Design review: a minibinder against bacterial holo-[acyl-carrier-protein] synthase

The binder covered a mostly helical surface of bacterial holo-[acyl-carrier-protein] synthase, where hydrophobic side chains lay among lysines and arginines, bordered by loops and part of a strand. All structures and outcomes described here were computed, and none was measured at the bench.

Target sequence: MISGTGIDIVEIDRIRESIEKNERFKSLVFSAEEIEYCEKQGAAYQSYAARFAAKEALFKALGTGWRGKLAFSEVSVENDQWGKPIIRLSGDTLKTVEALGSTNIHLSISHARAYATAVVIIEKLSQG

Starting binder, 63 residues: QKLSPEEIAELVYEEEDPEDIFEAFDKAYEELKEDGGGDIDDDEFFYKLARIFNILRQLLRLR

Here is the predicted structure of the unmutated complex.
Amino acid sequence: MISGTGIDIVEIDRIRESIEKNERFKSLVFSAEEIEYCEKQGAAYQSYAARFAAKEALFKALGTGWRGKLAFSEVSVENDQWGKPIIRLSGDTLKTVEALGSTNIHLSISHARAYATAVVIIEKLSQG
Amino acid sequence: QKLSPEEIAELVYEEEDPEDIFEAFDKAYEELKEDGGGDIDDDEFFYKLARIFNILRQLLRLR
Repeated sequence: MISGTGIDIVEIDRIRESIEKNERFKSLVFSAEEIEYCEKQGAAYQSYAARFAAKEALFKALGTGWRGKLAFSEVSVENDQWGKPIIRLSGDTLKTVEALGSTNIHLSISHARAYATAVVIIEKLSQG
Repeated sequence: QKLSPEEIAELVYEEEDPEDIFEAFDKAYEELKEDGGGDIDDDEFFYKLARIFNILRQLLRLR
């Protein structure tokens, strides 16, 4: 059963400006794994923007009750064996989501020249 | 006395009125530095900044 949905869209230039203005923004928002991946891409800021949108979409899908319990860098957009982007959680963010019970988190990412967007669907697994 | 992350977030939200989360980050970073952030280690600074940022993110979504 679907327990939450979220969508976000972000300007790639806004992400670029924030990263270039203050390196601490990059470290605060993105996991080490995400930074390593994005820095290897020819269009690094498209990749950063897509990951930022994914995190925002996840937080929207989880709702408004998570005061200070969710951290951007504890949501890591990584790739499965097919190259499909997936969300990996860690730290207190993982514990918060695990407290909801068994869930599947579905992610889809797209971008154009100026924007990146992401959609997240949270599926609660009943009885397995 | 130093302000808590919650107090800094509220200060930024109400007095600096950021338009979006990116501006909120910039304001939070500067406020934390001015609240004596330069006197603490980098890990504690990042932890506080992360807390302030997440509070501001939620406040901006509610308006």

In the starting model, the binder met this surface with its second and third helices and one loop residue. Each mutant was made from the best design so far, called the incumbent, and compared with it.

The first mutant was R61D, in the binder's third helix, where Arg61 had rested against target Lys60. It was predicted to be about neutral for binding, and the starting design stayed the incumbent. The aspartate sat near the like charge of target Glu56. Since neither that pairing nor the loss of the arginine registered as a penalty, this position probably contributed little.

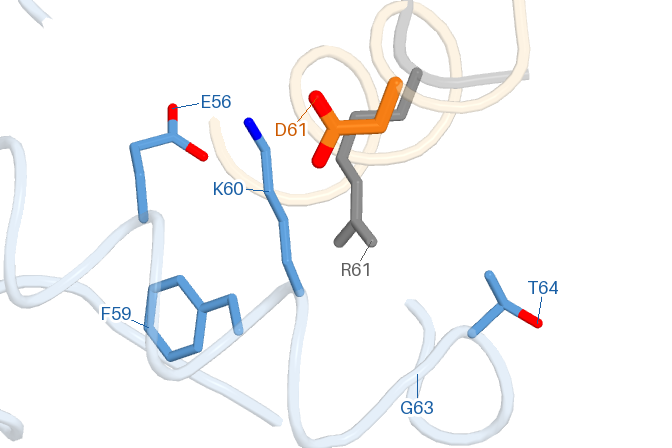
R61D near target Glu56, Phe59 and Lys60, with the old side chain in gray, the new one in orange and target residues in blue. Only one of the repeated predictions is pictured each time, with dashes for its possible hydrogen bonds; only those that persist from model to model count as bonds in the text.

D20Q changed the binder's loop residue Asp20, which had formed a salt bridge with target Arg14. Against the incumbent, predicted binding was far worse, and the mutation was dropped. The mutant could not be placed on the target with confidence. Glutamine can form hydrogen bonds but has no charge, which suggested that the attraction to Arg14 helped position the binder.

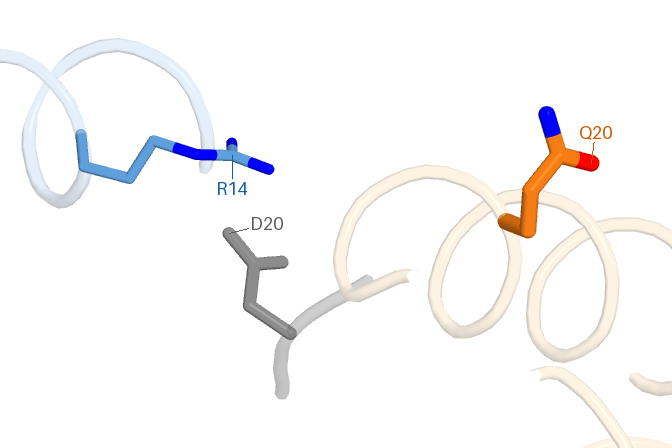
D20Q laid onto the incumbent's pose, beside target Arg14.

F22W enlarged Phe22 in the binder's second helix, whose ring had nestled among target Val10, Arg14, Ile15, Phe25 and Phe52. Once it was in the sequence, computed affinity was much lower, so phenylalanine stayed. No reliable binding mode emerged. The pocket was probably too closely fitted to accept the two fused rings of tryptophan.

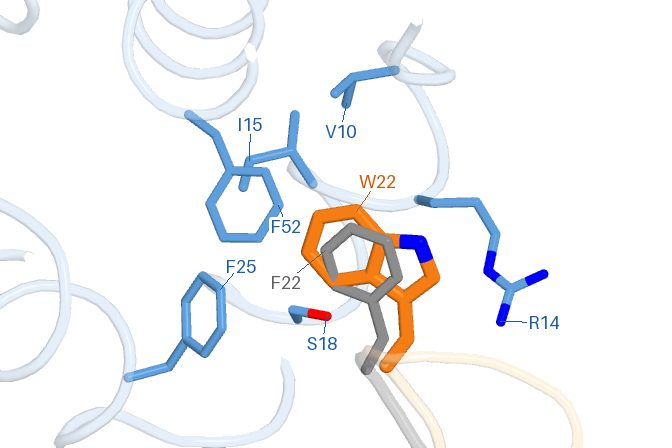
F22W among target Val10, Arg14, Ile15, Ser18, Phe25 and Phe52.

D20Y put an aromatic ring in place of the binder aspartate that paired with target Arg14. The prediction was for a far poorer binder than the incumbent, and Asp20 was kept. The modelled placement was too uncertain to yield contacts. Tyrosine and glutamine differ greatly in shape, so the missing negative charge was the simplest shared explanation, although both are also larger than aspartate.

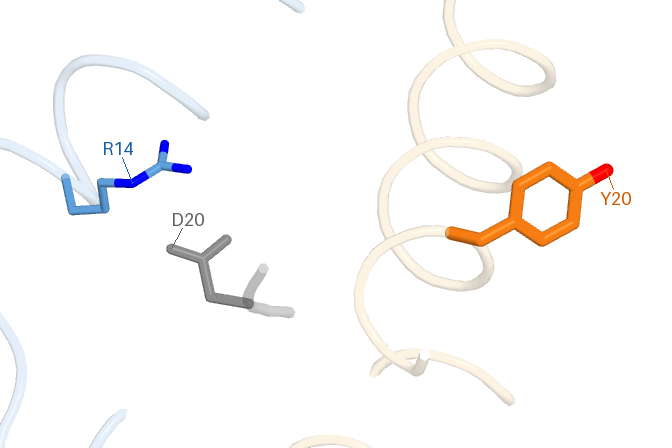
D20Y superimposed on the incumbent's pose, with target Arg14.

F25R replaced the binder's Phe25, in the second helix, which had lain against target Asn22, Arg24 and the target's own Phe25. With the arginine present, the modelled hold loosened sharply, and the mutant was set aside. There was no trustworthy complex to inspect. Removing a flat hydrophobic ring and bringing a positive charge toward target Arg24 could both have contributed.

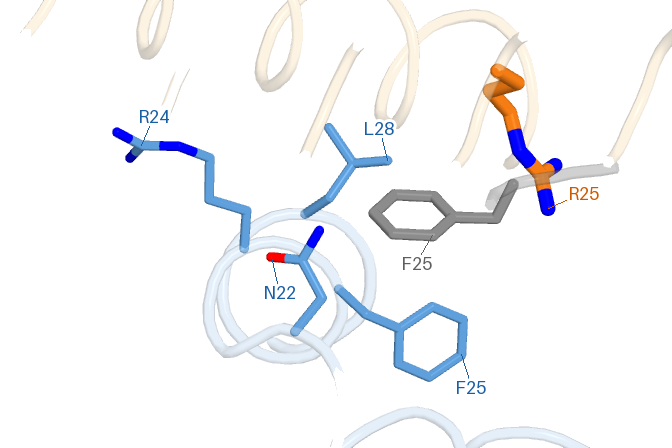
F25R laid onto the incumbent's pose, near target Asn22, Arg24, Phe25 and Leu28.

F53R made the same exchange in the binder's third helix, where Phe53 had touched target Leu28, Val29 and Phe72. It was a large loss for predicted binding and was not retained. The binder's position became uncertain. Those target side chains offer nothing to offset the cost of burying a charge, so the patch probably needed a nonpolar partner.

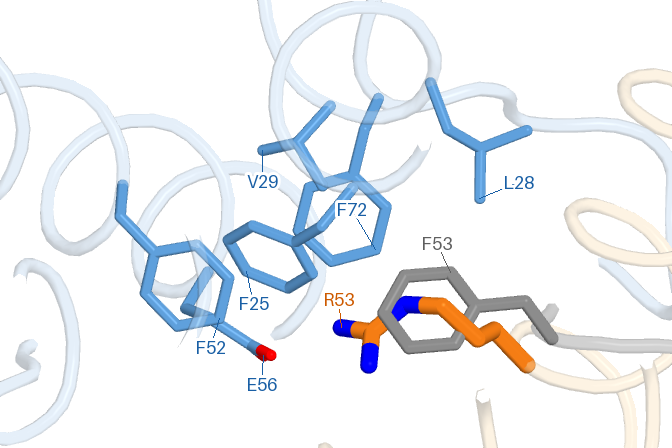
F53R overlaid on the incumbent's pose, with target Leu28, Val29, Phe52 and Phe72.

F22D put a short acidic side chain where binder Phe22 had filled the pocket lined by target Val10, Arg14, Ile15, Phe25 and Phe52. Its computed binding fell far below the incumbent's, and it was discarded. No dependable arrangement of the two chains was found. Any attraction to target Arg14 apparently could not repay the loss of the ring's hydrophobic packing.

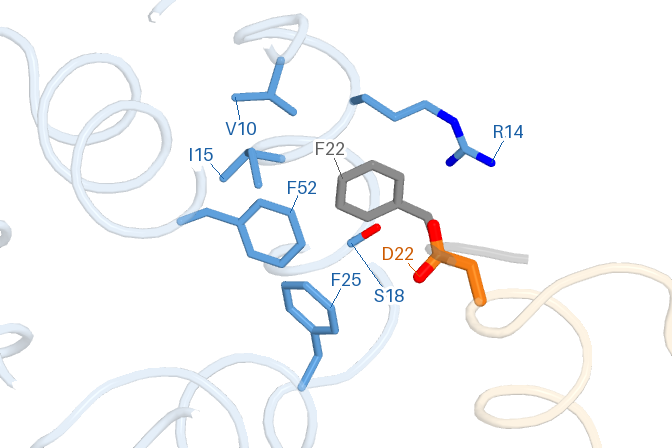
F22D laid onto the incumbent's pose, among target Val10, Arg14, Ile15, Phe25 and Phe52.

F25W widened the binder ring that had met target Asn22, Arg24 and Phe25. Once tryptophan was in place, predicted affinity was lower, and the incumbent stood. The new ring kept target Arg24 and Phe25 and reached Leu28, but no longer touched Asn22. The penalty was milder than with arginine, suggesting that an aromatic residue suited the site and that phenylalanine was the closer fit.

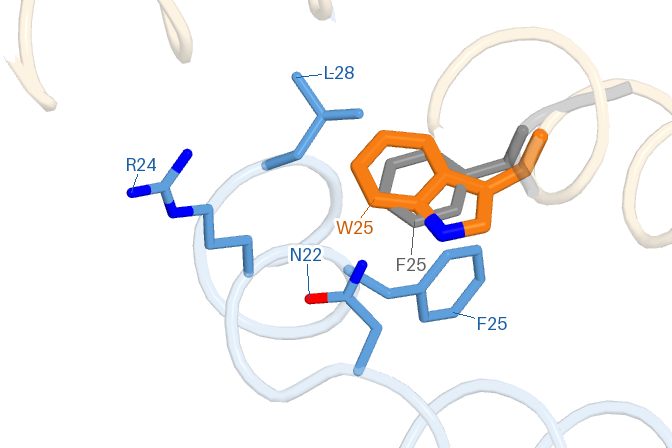
F25W beside target Asn22, Arg24, Phe25 and Leu28.

A50W added bulk in the binder's third helix, where Ala50 had touched target Leu28. This was expected to be a poorer binder than the incumbent, so alanine remained. The tryptophan lay against target Ala71 instead, and the binder shifted on the target. There was probably too little room for so large a ring in the original arrangement.

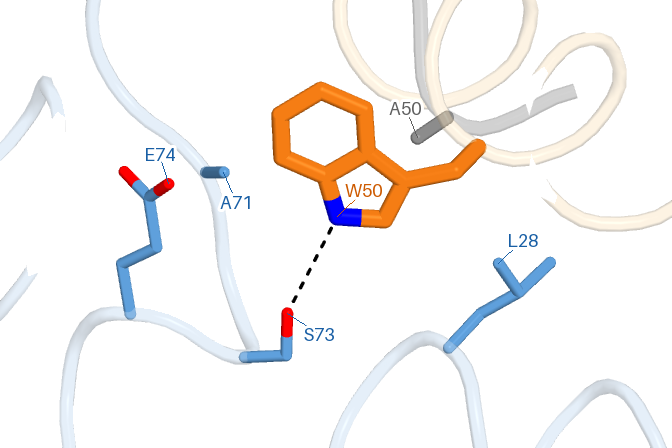
A50W with target Leu28, Ala71, Ser73 and Glu74.

R57H changed Arg57 of the binder's third helix, which had leaned on target Phe59 and Phe72. With histidine present, the predicted hold tightened, and this mutant became the incumbent. His57 kept both aromatic neighbours and also met target Glu56, forming a hydrogen bond with it. The compact ring seemed to suit a mixed site, offering a flat surface to the phenylalanines and a polar nitrogen to the glutamate.

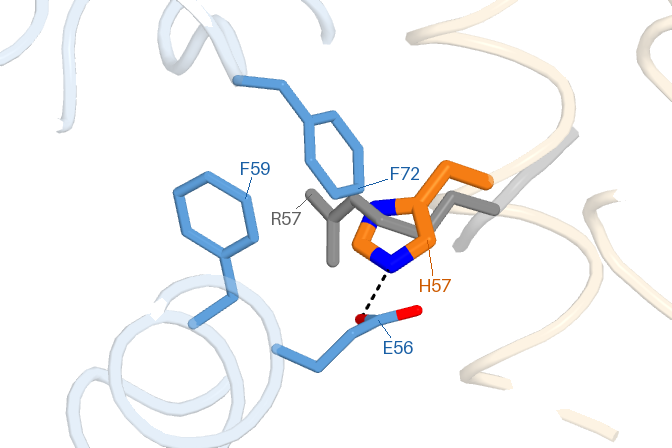
R57H beside target Glu56, Phe59 and Phe72.

F22Y, made on the design now carrying R57H, added a hydroxyl to the binder ring enclosed by target Val10, Arg14, Ile15, Phe25 and Phe52. It was a large loss for computed binding and was not kept. The prediction gave no credible placement. Even this small addition may have crowded the pocket or buried a polar group without a partner.

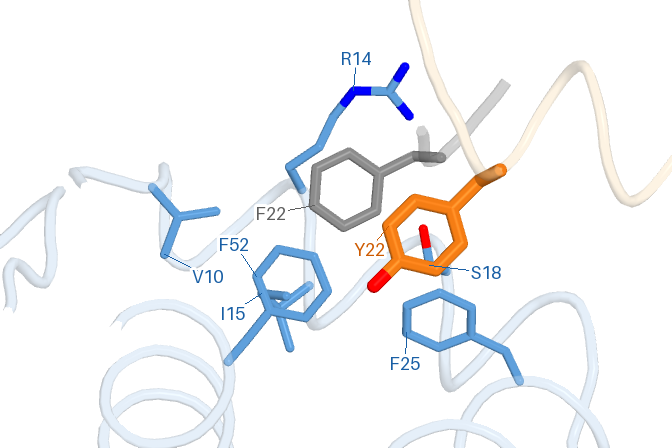
F22Y overlaid on the incumbent's pose, among target Val10, Arg14, Ile15, Phe25 and Phe52.

L49Y replaced Leu49 in the binder's third helix, a contact for target Leu28. Set against the incumbent, it was predicted to bind far worse, and leucine stayed. The tyrosine still touched Leu28, but elsewhere binder Phe25 lost target Arg24, binder Ala50 lost target Leu28, and binder Phe53 lost target Val29. The larger side chain may have acted as a wedge, preserving its own contact while disturbing its neighbours.

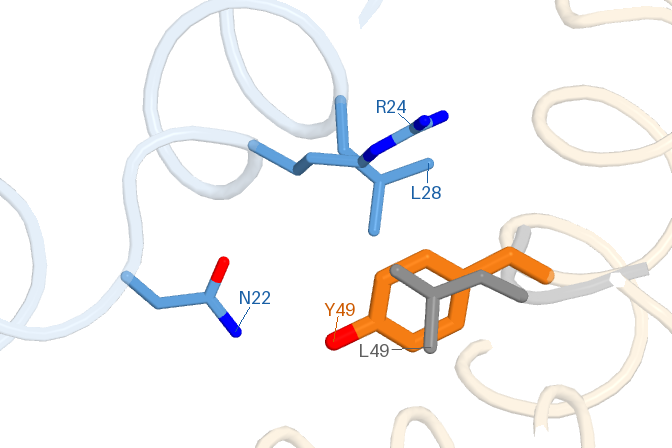
L49Y near target Asn22, Arg24 and Leu28.

H57I put a branched hydrocarbon in place of binder His57, which had hydrogen-bonded to target Glu56 and touched Phe59 and Phe72. Once it was introduced, modelled affinity was much lower, so histidine was retained. Isoleucine reached only target Phe72. Binder Phe53 lost its own contact with that residue, and binder Ala50 parted from target Leu28. Arginine and histidine both have flat polar groups and both reached Phe59, so hydrophobicity alone appeared insufficient here.

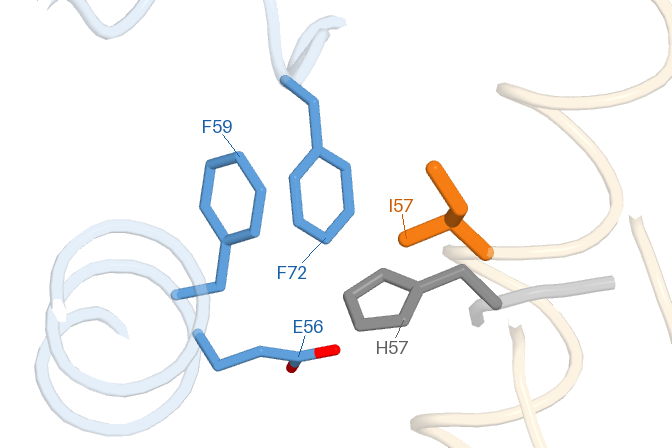
H57I with target Glu56, Phe59 and Phe72.

F46M exchanged a ring for a flexible chain in the binder's third helix, where the incumbent's Phe46 had touched target Ser27 and Leu28. The prediction was for a better binder, and the design with R57H+F46M became the incumbent. Methionine kept target Leu28 and met Arg24 in place of Ser27, while binder Ala50 lost its contact with Leu28. Flexibility may have allowed a closer fit along the hydrocarbon part of Arg24, but the contacts alone did not explain the gain.

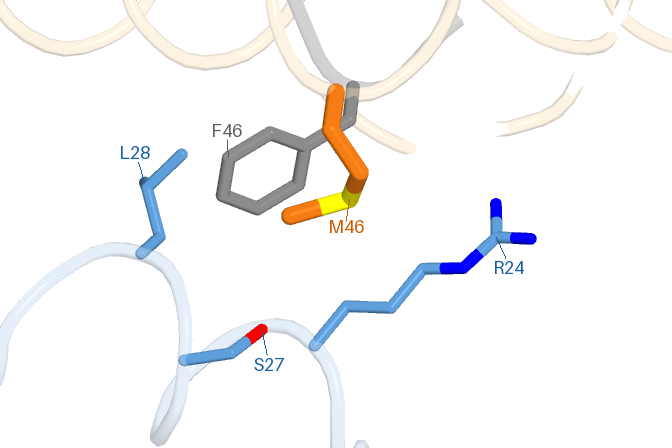
F46M beside target Arg24, Ser27 and Leu28.

F22R placed a long cationic side chain where binder Phe22 had contacted target Val10, Arg14, Ile15, Phe25 and Phe52. With it present, the computed hold loosened greatly, and the mutation was rejected. The binder had no well-defined position. A positive charge in a largely hydrophobic pocket, next to target Arg14, was probably unfavorable on both counts.

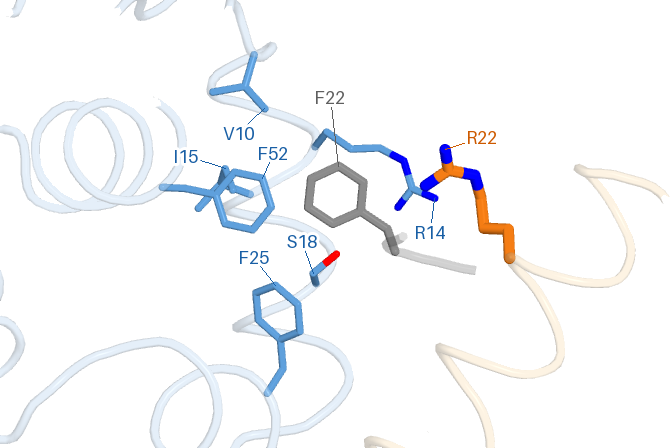
F22R laid onto the incumbent's pose, among target Val10, Arg14, Ile15, Phe25 and Phe52.

F22W was then made on the R57H+F46M background, with binder Phe22 still seated among the same target residues. It was a large loss for predicted binding, as before, and the incumbent stood. Again the complex could not be modelled reliably. The changes in the third helix had apparently done nothing to make room for a larger ring on the second.

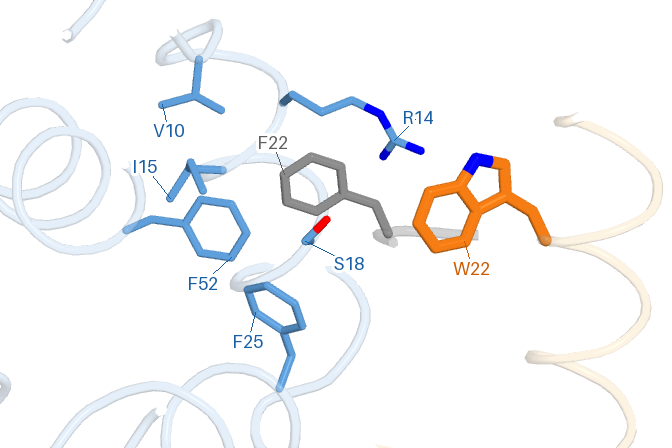
F22W superimposed on the incumbent's pose, with target Val10, Arg14, Ile15, Phe25 and Phe52.

Y29N shortened Tyr29 in the binder's second helix, which in the incumbent had rested on target Asn22. The mutant came out far worse in predicted binding and was dropped. No convincing placement remained. The tyrosine's modest contact did not account for so large an effect, though its ring may also have supported neighbouring binder side chains, and asparagine is a poor helix former.

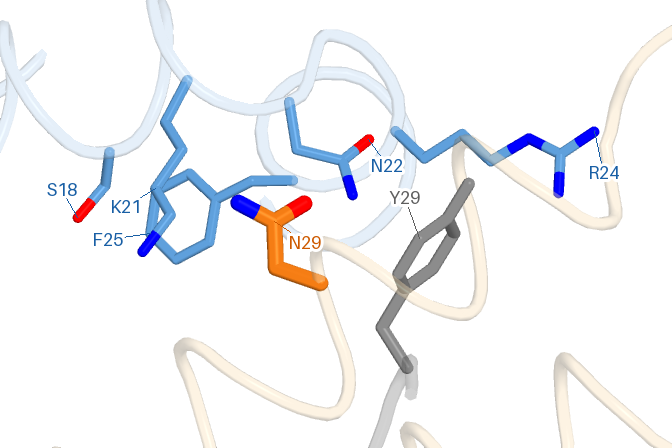
Y29N overlaid on the incumbent's pose, near target Lys21, Asn22 and Arg24.

F53Y added a hydroxyl to binder Phe53, which had sat against target Leu28, Val29 and Phe72. Once it was in the sequence, predicted affinity was lower, and phenylalanine was kept. Tyrosine held on to Leu28 and Phe72 but lost Val29. Together with the heavier penalty for arginine, this suggested that the patch disfavored polarity, a hydroxyl less severely than a full charge.

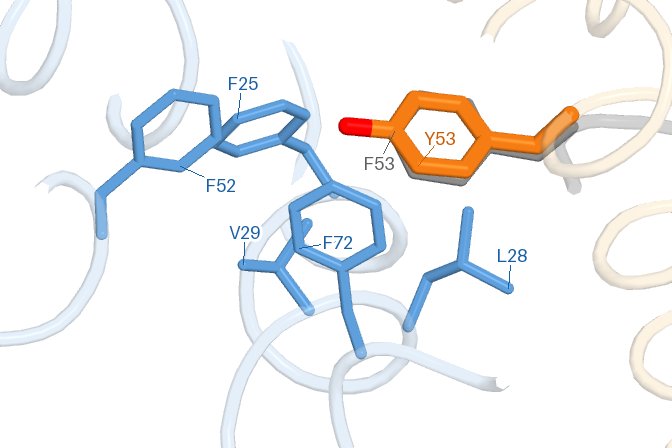
F53Y among target Phe25, Leu28, Val29, Phe52 and Phe72.

The best design overall carried R57H+F46M. It was predicted to bind far better than the starting design, and its interface was modelled with confidence.

Final binder: QKLSPEEIAELVYEEEDPEDIFEAFDKAYEELKEDGGGDIDDDEFMYKLARIFNILHQLLRLR

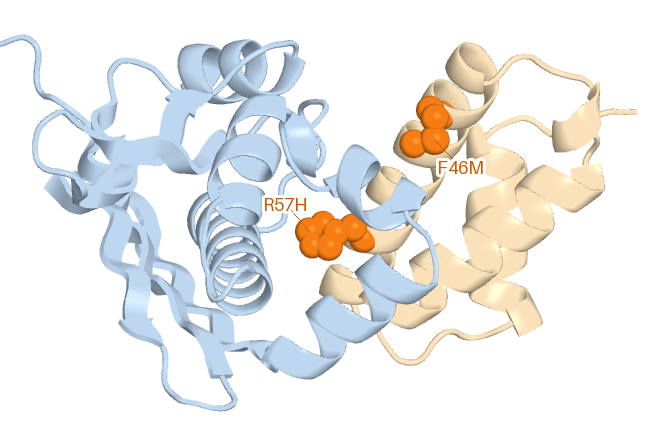
The whole final complex, with the target in pale blue, the binder in pale orange and the side chains changed by R57H+F46M as orange spheres.

The predictions favored a binder built around three phenylalanines. Binder Phe22, in the pocket formed by target Val10, Arg14, Ile15, Phe25 and Phe52, tolerated none of tryptophan, tyrosine, aspartate or arginine. Binder Phe25, beside target Asn22, Arg24 and Phe25, and binder Phe53, on target Leu28, Val29 and Phe72, each fared better than a larger aromatic residue and far better than arginine.

Around that core, they favored aspartate at binder position 20 to pair with target Arg14, and histidine at 57 to hydrogen-bond with target Glu56 while touching Phe59 and Phe72. Facing target Leu28, they preferred nonaromatic hydrophobic residues, methionine at 46 and leucine at 49, with a small alanine nearby at 50. Binder Tyr29 was worth keeping despite its modest contact, whereas position 61 accepted a charge reversal. The salt bridges from binder Asp26 and Asp42 to target Lys21 and Arg24 remained in the final model but were never tested. The changes to avoid, by these predictions, were charges or hydroxyls in the hydrophobic pockets, loss of the acid at 20, a purely aliphatic residue such as isoleucine at 57, and bulky rings crowding target Leu28.